# Exploring a minibinder interface with an NTF2 family protein

The target was a nuclear transport factor 2 (NTF2) family protein from Bradyrhizobium tropiciagri.

Target sequence: MSAEHSSEGAELAIRALRMRSNAAIASREVGPIVAILSADVKIVASNGSVIDGAEAMARAVQQSFADPDFVKYHREPVTVDVGGSTAAETGIWEGRWRRKVIRGSYMARWHYSTSWNITAELYVPLDWGDE

Starting minibinder: MPEFVFFSPDLREAIEEILEEFLEEMFEDTFVDFIDRVKEGLKSVDERIEELRRRGDDDDDYEEEAREEMREFLKVTLDLMQEVWRRRQQ

All structures and binding outcomes here were computed, not measured.

## Candidate 1

The first candidate carried p.Ile15Thr+p.Phe22Leu+p.Phe31Leu+p.Ala66Glu. In the starting binder, Ile15 lay against target Val44 and Leu122, Phe22 against Met107 and Ala108, and Ala66 against Trp128; Phe31 had no lasting partner.

In silico, these changes left affinity about the same, so the start remained the running best. Thr15 lost Val44, Leu22 added target Ala88 and Arg109, and Glu66 formed a salt bridge with target Lys100. Gains and losses may have cancelled.

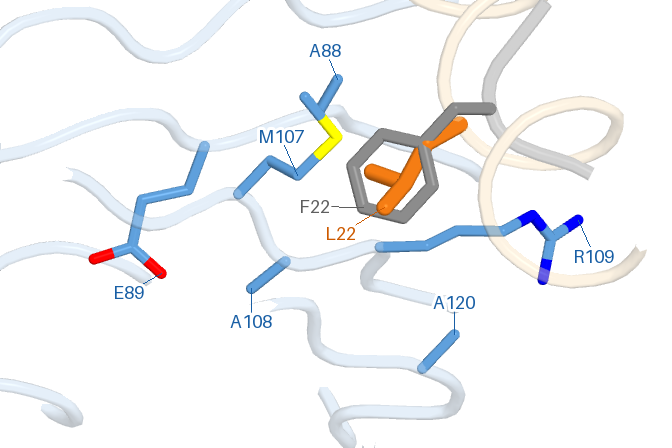
The p.Phe22Leu site, with the old side chain gray, the new one orange, and target residues including Ala88, Met107 and Arg109 blue. These views use one predicted model apiece and draw its polar contacts as dashes; the text follows the consensus of the predictions, so the two can differ.

## Candidate 2

In p.Val5Ser+p.Ala66Val, the binder gave up a loop valine that grazed target Asn47 and a helix 3 alanine resting on target Trp128.

Predicted association was on par with the running best, and neither change was kept. Ser5 found no stable partner, while Val66 still met only Trp128, suggesting that its extra carbons added little.

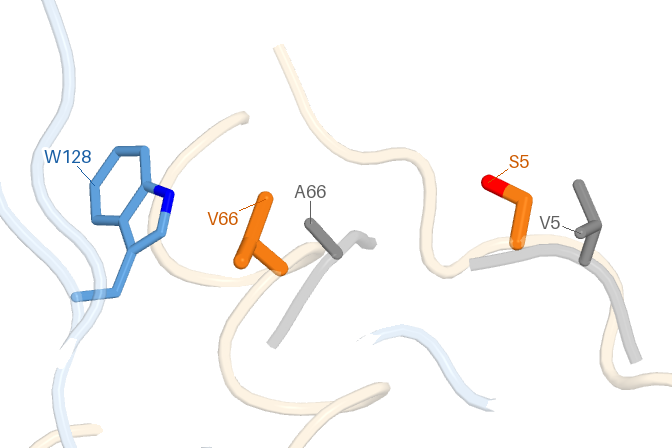
The changes p.Val5Ser+p.Ala66Val, shown with target Trp128.

## Candidate 3

Next came p.Ile15Val+p.Leu74Phe. Binder Ile15 had covered target Val44 and Leu122, while Leu74, on helix 3, sat against target Val124, Pro125 and Leu126.

Incorporating the pair was predicted to reduce affinity sharply, and it was discarded. Both new residues kept the same partners, although binder Phe73 lost target Val44, so the contacts hardly explained so large a drop. Since position 15 had accepted threonine in candidate 1, I suspected that the rigid ring at 74 fitted poorly against the target strand, but neither change was tested alone.

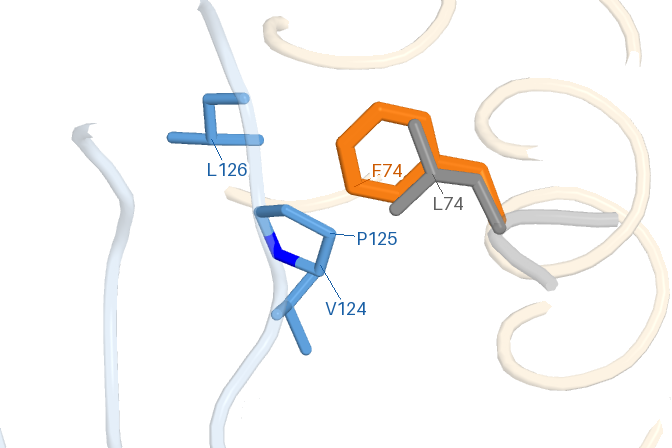
The p.Leu74Phe site beside target Val124, Pro125 and Leu126.

## Candidate 4

This candidate combined p.Met1Thr+p.Phe27Val+p.Met70Trp+p.Phe73Thr. Binder Met1 had touched target Lys100 and Trp128, and Phe27 target Asp81. On helix 3, Met70 had covered target Pro125 and Leu126, and Phe73 target Val44, Gly48 and Pro125.

In silico, the set lowered affinity, and it was dropped. Thr1 and Thr73 both disengaged, whereas Val27 made a backbone hydrogen bond to Asp81, and Trp70 bonded to the Pro125 backbone and reached target Asp127 and Trp128. The combined loss of nonpolar packing, or the bulk of tryptophan, may have outweighed these additions.

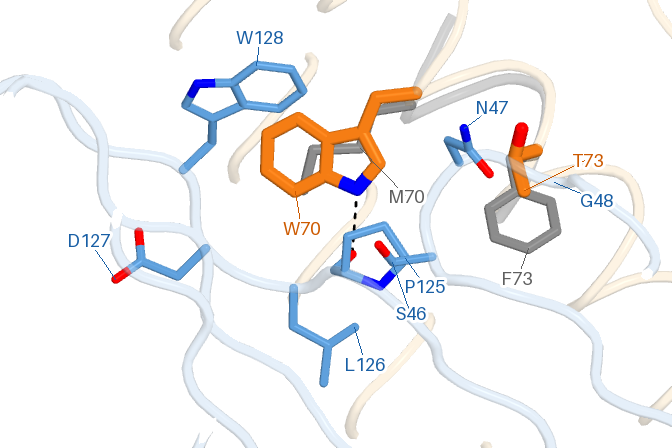
The changes p.Met70Trp+p.Phe73Thr, with target Ser46 to Gly48 and Pro125 to Trp128.

## Candidate 5

The changes here were p.Glu25Thr+p.Leu74Ile. Glu25, at the end of binder helix 1, had a hydrogen bond to target Thr86 and a salt bridge with Arg109; Leu74 lay along target Val124 to Leu126.

For this binder, modelled association was favored over the running best, which it replaced. Thr25 gave up the salt bridge but kept the hydrogen bond and added packing against target Ala87 and Ala88, while binder Met26 gained target Thr90 and Met107. Ile74 retained Pro125 and Leu126. A shorter residue at 25 may have let the helix end settle onto the sheet, though the credit belonged to the pair.

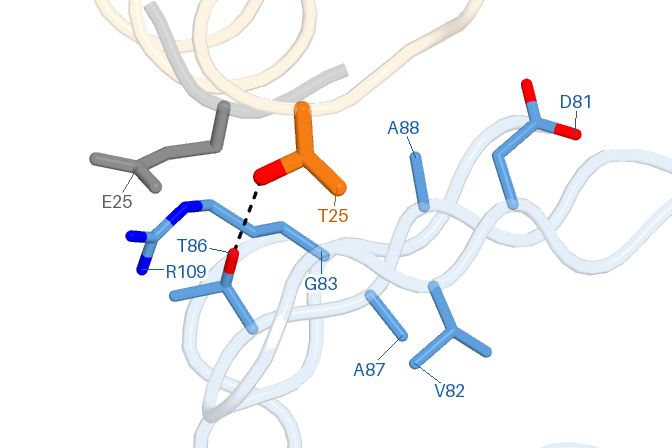
The p.Glu25Thr site with target Thr86, Ala87, Ala88 and Arg109.

## Candidate 6

Onto that design went p.Asp10Glu+p.Phe22Val+p.Phe31Trp+p.Thr77Ile. Binder Asp10 had contacted target Val50, Phe22 had spanned target Met107 to Arg109, and Phe31 had also met Met107. Thr77 only brushed target Leu122 and Val124.

Incorporating all four was predicted to boost affinity, making this the running best. Ile77 now packed against Leu122 and Val124, and binder Phe34 regained Val124. Val22 kept Met107 and Arg109, while Glu10 and Trp31 made only glancing contacts. Replacing a hydroxyl with hydrocarbon beside an aliphatic patch was a plausible source of the gain, although no variant isolated Ile77.

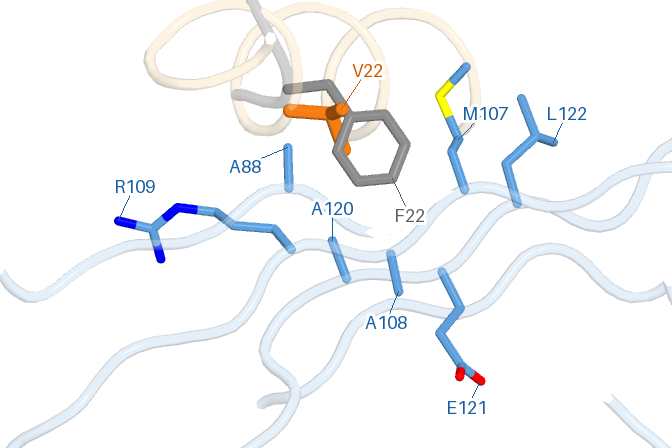
The p.Phe22Val site among target Met107, Ala108, Arg109 and Leu122.

## Candidate 7

In p.Pro2Ile+p.Ile15Leu, the binder's outgoing proline had skimmed target Asn47 and Lys100, and its isoleucine had rested on target Val44 and Leu122.

Computed affinity hardly moved, and candidate 6 stayed the running best. Ile2 reached target Ile102 and Leu15 kept both partners, though binder Leu19 lost Leu122. Position 15 seemed to accept either aliphatic shape.

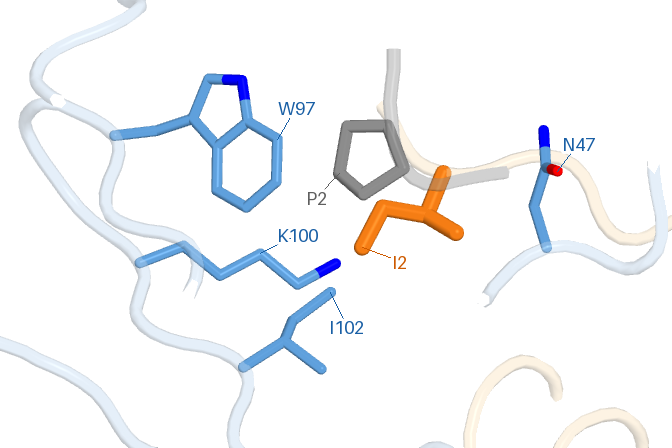
The p.Pro2Ile site with target Asn47, Trp97, Lys100 and Ile102.

## Candidate 8

The pair p.Ile15Leu+p.Glu21Gln revisited the contact with target Val44 and Leu122 and replaced a helix 1 glutamate that leaned on target Arg109.

Predicted association matched that of the running best, so the pair was not adopted. Leu15 behaved as before, and Gln21 added target Ala120 and a hydrogen bond to Thr119. Such a bond may barely repay the cost of removing water from its polar groups.

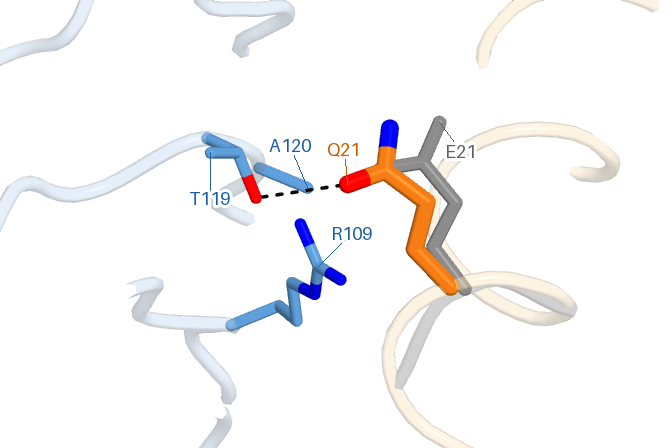
The p.Glu21Gln site beside target Arg109, Thr119 and Ala120.

## Candidate 9

Binder helix 2 received p.Thr30His+p.Arg37Glu. Thr30 had touched target Thr79 and hydrogen-bonded to Asp81, while Arg37 scarcely reached target Ser105 and Leu126.

Incorporating these changes was not expected to alter affinity, and the running best stood. His30 reproduced the threonine's contacts, and Glu37 hydrogen-bonded to Ser105. Either polar side chain at 30 could apparently satisfy the aspartate.

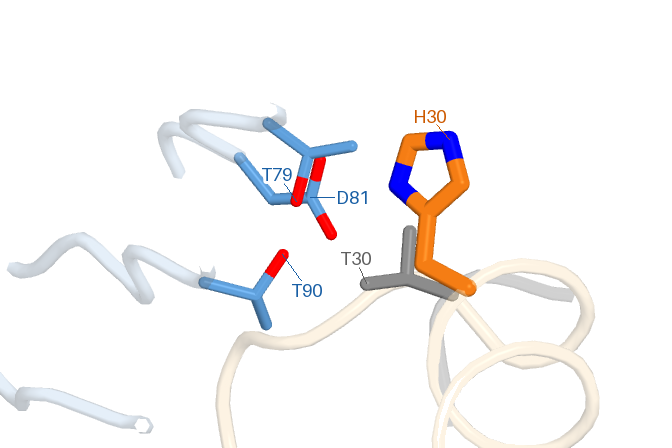
The p.Thr30His site with target Thr79, Asp81 and Thr90.

## Candidate 10

The set p.Ala14Gln+p.Glu21Asp+p.Gly41Ser+p.Phe73Val involved all three binder helices. Ala14 had sat on target Val50 and Glu21 on Arg109; Gly41 had grazed Leu126, and Phe73 had covered Ser46, Gly48 and Pro125.

In silico, affinity was essentially unaltered, and the set was left behind. Asp21 formed a salt bridge with Arg109 and Ser41 met Leu126, but Gln14 loosened from Val50 and Val73 kept only Pro125. The ring at 73 thus looked dispensable here, perhaps because the new contacts compensated.

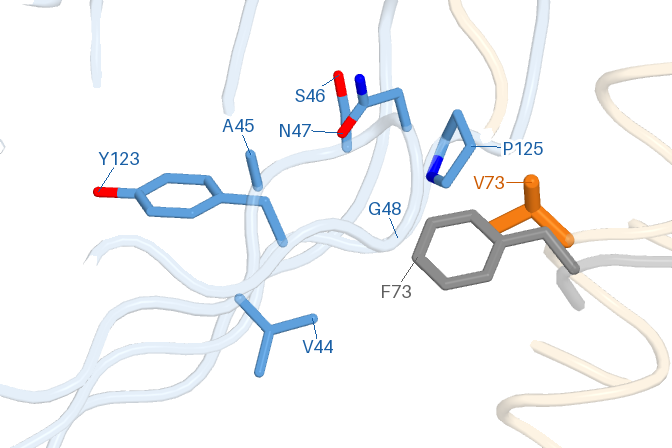
The p.Phe73Val site near target Val44, Ser46, Gly48 and Pro125.

## Candidate 11

With p.Thr30His+p.Lys75Glu, the binder again lost the threonine facing target Thr79 and Asp81, along with a helix 3 lysine that had no persistent target contact.

Modelled association was on par with the running best, which was retained. His30 again bonded to Asp81, and Glu75 stayed unengaged, probably explaining why the charge reversal mattered little.

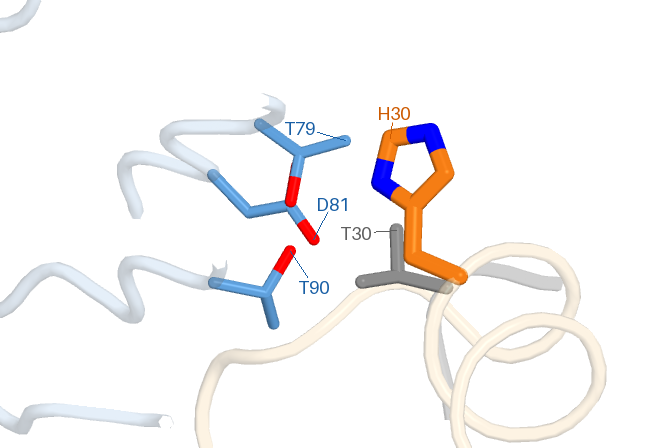
The change p.Thr30His alongside target Thr79, Asp81 and Thr90.

## Candidate 12

This candidate carried p.Ile18Val+p.Leu19Phe+p.Phe27Lys+p.Val45Thr. Binder Ile18 had bridged target strands, touching Lys42 to Val44 as well as Ala120 and Glu121. Leu19 had met target Met107 and Leu122, Phe27 had bonded through the backbone to target Asp81, and Val45 had brushed target Leu126.

Incorporating them made no clear difference to predicted affinity, and none was kept. Val18 traded the Lys42 strand for Met107, while the other three preserved their contacts. A backbone hydrogen bond needs no particular side chain, which probably let lysine serve at 27.

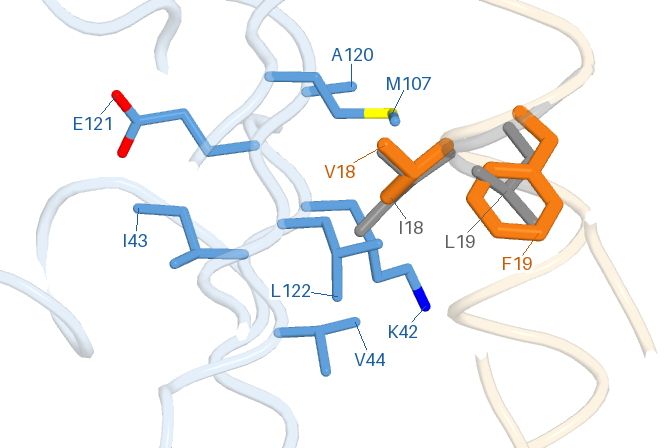
The changes p.Ile18Val+p.Leu19Phe with target Lys42, Val44, Met107, Ala120 and Leu122.

## Candidate 13

In p.Ile18Ala+p.Phe27Leu, the binder isoleucine spanning the target's Lys42 and Ala120 strands was cut back, and the loop phenylalanine on target Asp81 was exchanged.

In silico, affinity stayed roughly level, leaving the running best in place. Ala18 only skimmed target Ala120 to Leu122, and Leu27 kept the backbone bond. New contacts from binder Met26 and Trp31 to target Met107 may have compensated, or Ile18 contributed less than its broad footprint implied.

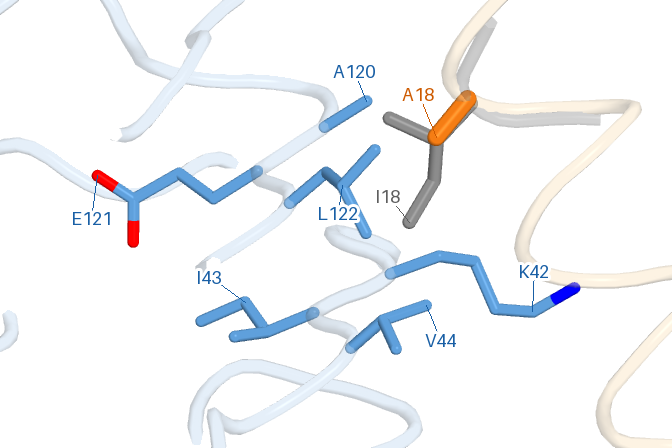
The p.Ile18Ala site with target Lys42 to Val44 and Ala120 to Leu122.

## Candidate 14

The pair p.Ile18Ala+p.Phe27Tyr removed the same cross-strand isoleucine and added a hydroxyl to the binder ring beside target Asp81.

Predicted association was again comparable to the running best, and the pair was set aside. Ala18 remained marginal, and Tyr27 held the backbone bond. The extra Met107 contacts did not recur, which strengthened the inference that bulk at 18 was optional.

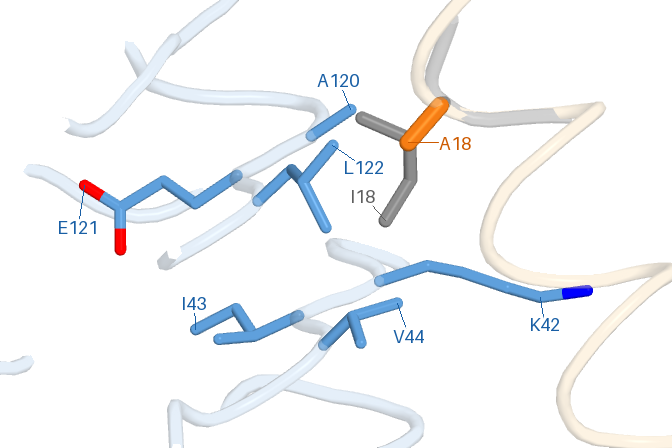
The change p.Ile18Ala among target Lys42, Val44, Ala120 and Glu121.

## Candidate 15

Next was p.Phe4Leu+p.Arg37Lys. Phe4, in the binder's opening loop, had lain against target Asn47 and Pro125, while Arg37 just reached target Ser105 and Leu126.

Incorporating both was predicted to leave affinity much as it was, so neither went forward. Leu4 lost steady contact and Lys37 stayed peripheral, suggesting that neither site bore much load.

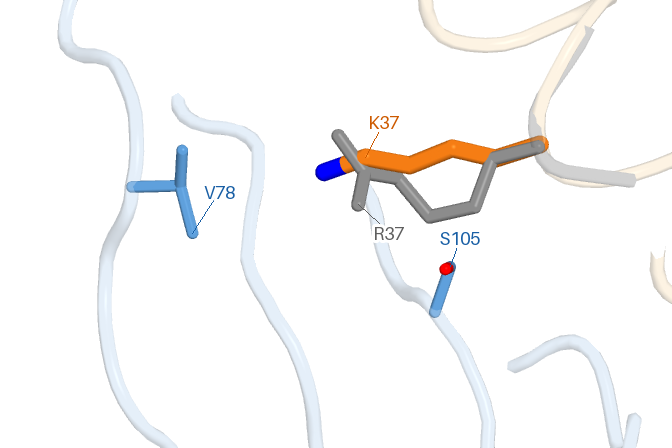
The p.Arg37Lys site with target Val78 and Ser105.

## Candidate 16

The changes p.Glu21Phe+p.Arg67Val removed two binder charges. Glu21 had rested on target Arg109, and Arg67 had lain against target Trp128 while hydrogen-bonding to its backbone.

Computed affinity was about the same, and the running best held. Both replacements kept the packing, but valine could not supply the side-chain hydrogen bond. New salt bridges, from binder Arg48 to target Asp130 and binder Glu63 to target Lys100, possibly made up the difference.

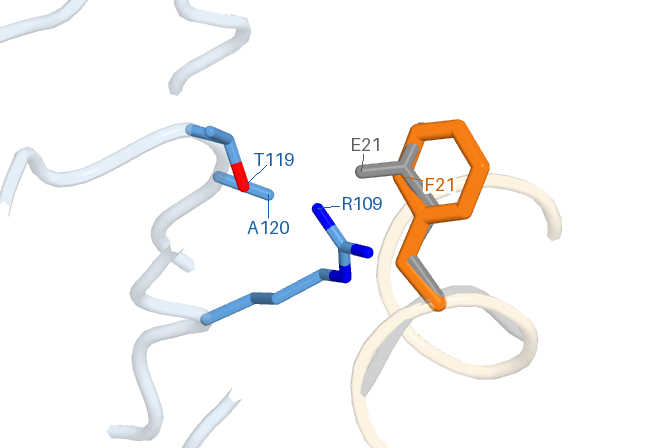
The p.Glu21Phe site beside target Arg109, Thr119 and Ala120.

## Candidate 17

This set was p.Glu10Tyr+p.Leu19Met+p.Val45Ala+p.Ala66Thr. Binder Glu10 and Val45 had lightly touched target Val50 and Leu126, respectively; Leu19 had packed against target Met107 and Leu122, and Ala66 against Trp128.

Modelled association was level with the running best, and the set was not retained. Tyr10 settled on Val50 and Thr66 kept Trp128, while Met19 loosened and Ala45 lost contact. Packing gained early in helix 1 may have offset that lost farther along.

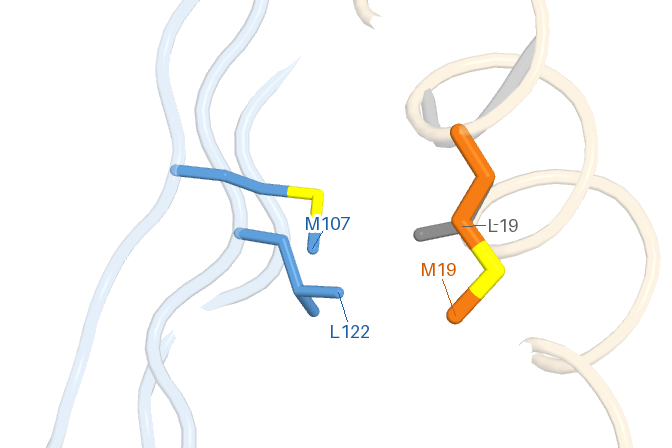
The p.Leu19Met site with target Met107 and Leu122.

## Candidate 18

In p.Val5Thr+p.Arg67Lys, the binder's old valine had contacted target Gly48, and its arginine had both packed and hydrogen-bonded at target Trp128.

Incorporating the pair was not expected to shift affinity, and it was passed over. Thr5 came away from the target, while Lys67 preserved both interactions, presumably because it too offered a long aliphatic stem ending in a donor.

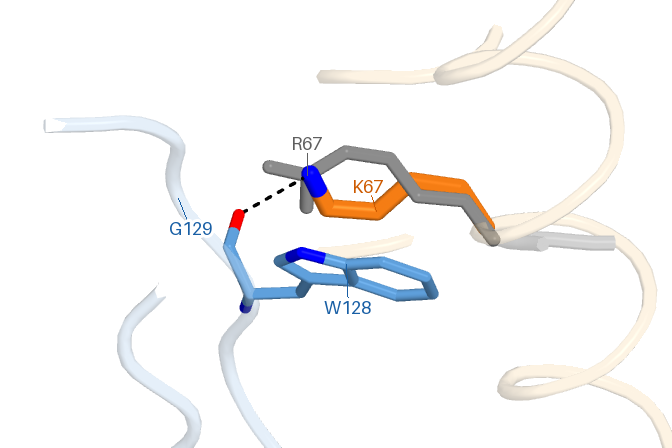
The p.Arg67Lys site beside target Trp128 and Gly129.

## Candidate 19

Binder helix 3 received p.Tyr62Thr+p.Glu63Leu. Tyr62 had leaned on target Trp128, and Glu63 had sat near the like charge of target Asp130.

In silico, affinity was little altered, and the running best remained. Neither new residue held a target contact, and binder Ala66 lost its packing and Arg67 its hydrogen bond at Trp128. Relief of charge repulsion, together with binder Val45 engaging target Leu126 and Trp128, may have balanced those losses.

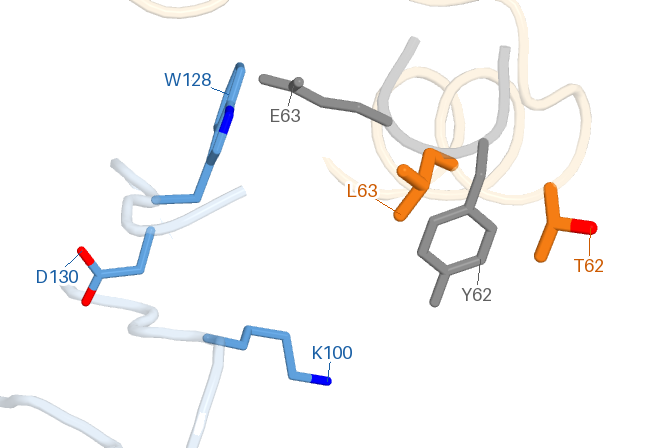
The changes p.Tyr62Thr+p.Glu63Leu with target Lys100, Trp128 and Asp130.

## The resulting design and what the target wanted

The overall best was candidate 6, which carried p.Asp10Glu+p.Phe22Val+p.Glu25Thr+p.Phe31Trp+p.Leu74Ile+p.Thr77Ile. It had a confidently modelled interface and was predicted to bind better than the start.

Final sequence: MPEFVFFSPELREAIEEILEEVLETMFEDTWVDFIDRVKEGLKSVDERIEELRRRGDDDDDYEEEAREEMREFIKVILDLMQEVWRRRQQ

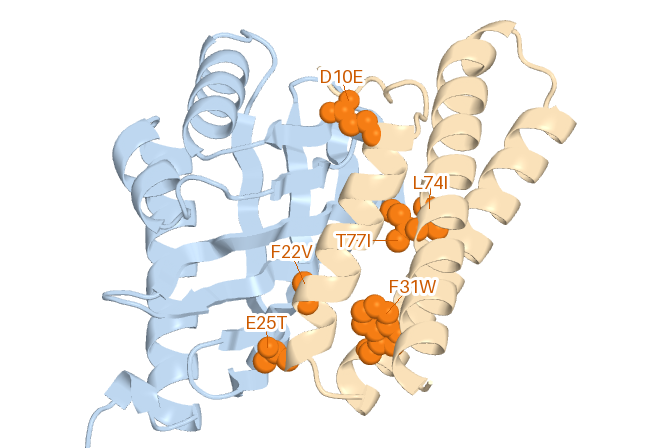
The whole final complex, with the target pale blue, the binder pale orange, and side chains that differ from the start as orange spheres.

The predictions favored a largely nonpolar binder face laid across the target's strands. On helix 1, Leu11, Ile15, Leu19 and Val22 covered target Val44, Met107 and Leu122. Binder Phe34 and Val38 met target Val124, while Met70, Ile74 and Ile77 followed the target strand from Leu122 to Leu126. Isoleucines at 74 and 77 and a compact valine at 22 belonged to the favored combinations, though none was tested alone.

At the polar edge, the preferred design used a short hydroxyl side chain at 25 to bond with target Thr86. Threonine or histidine at 30 served target Asp81, as did a backbone bond at 27 that survived varied side chains. Binder positions 18 and 21, the opening loop and the residues around target Trp128 tolerated several replacements, and extra hydrogen bonds or salt bridges there brought no clear predicted gain.

The combinations to avoid were phenylalanine at 74 with valine at 15 and, less severely, the set placing tryptophan at 70 and threonine at 73. Both put a larger aromatic against target Pro125 and Leu126, where the predictions appeared to favor medium-sized, nonaromatic hydrophobic side chains at binder positions 70 and 74.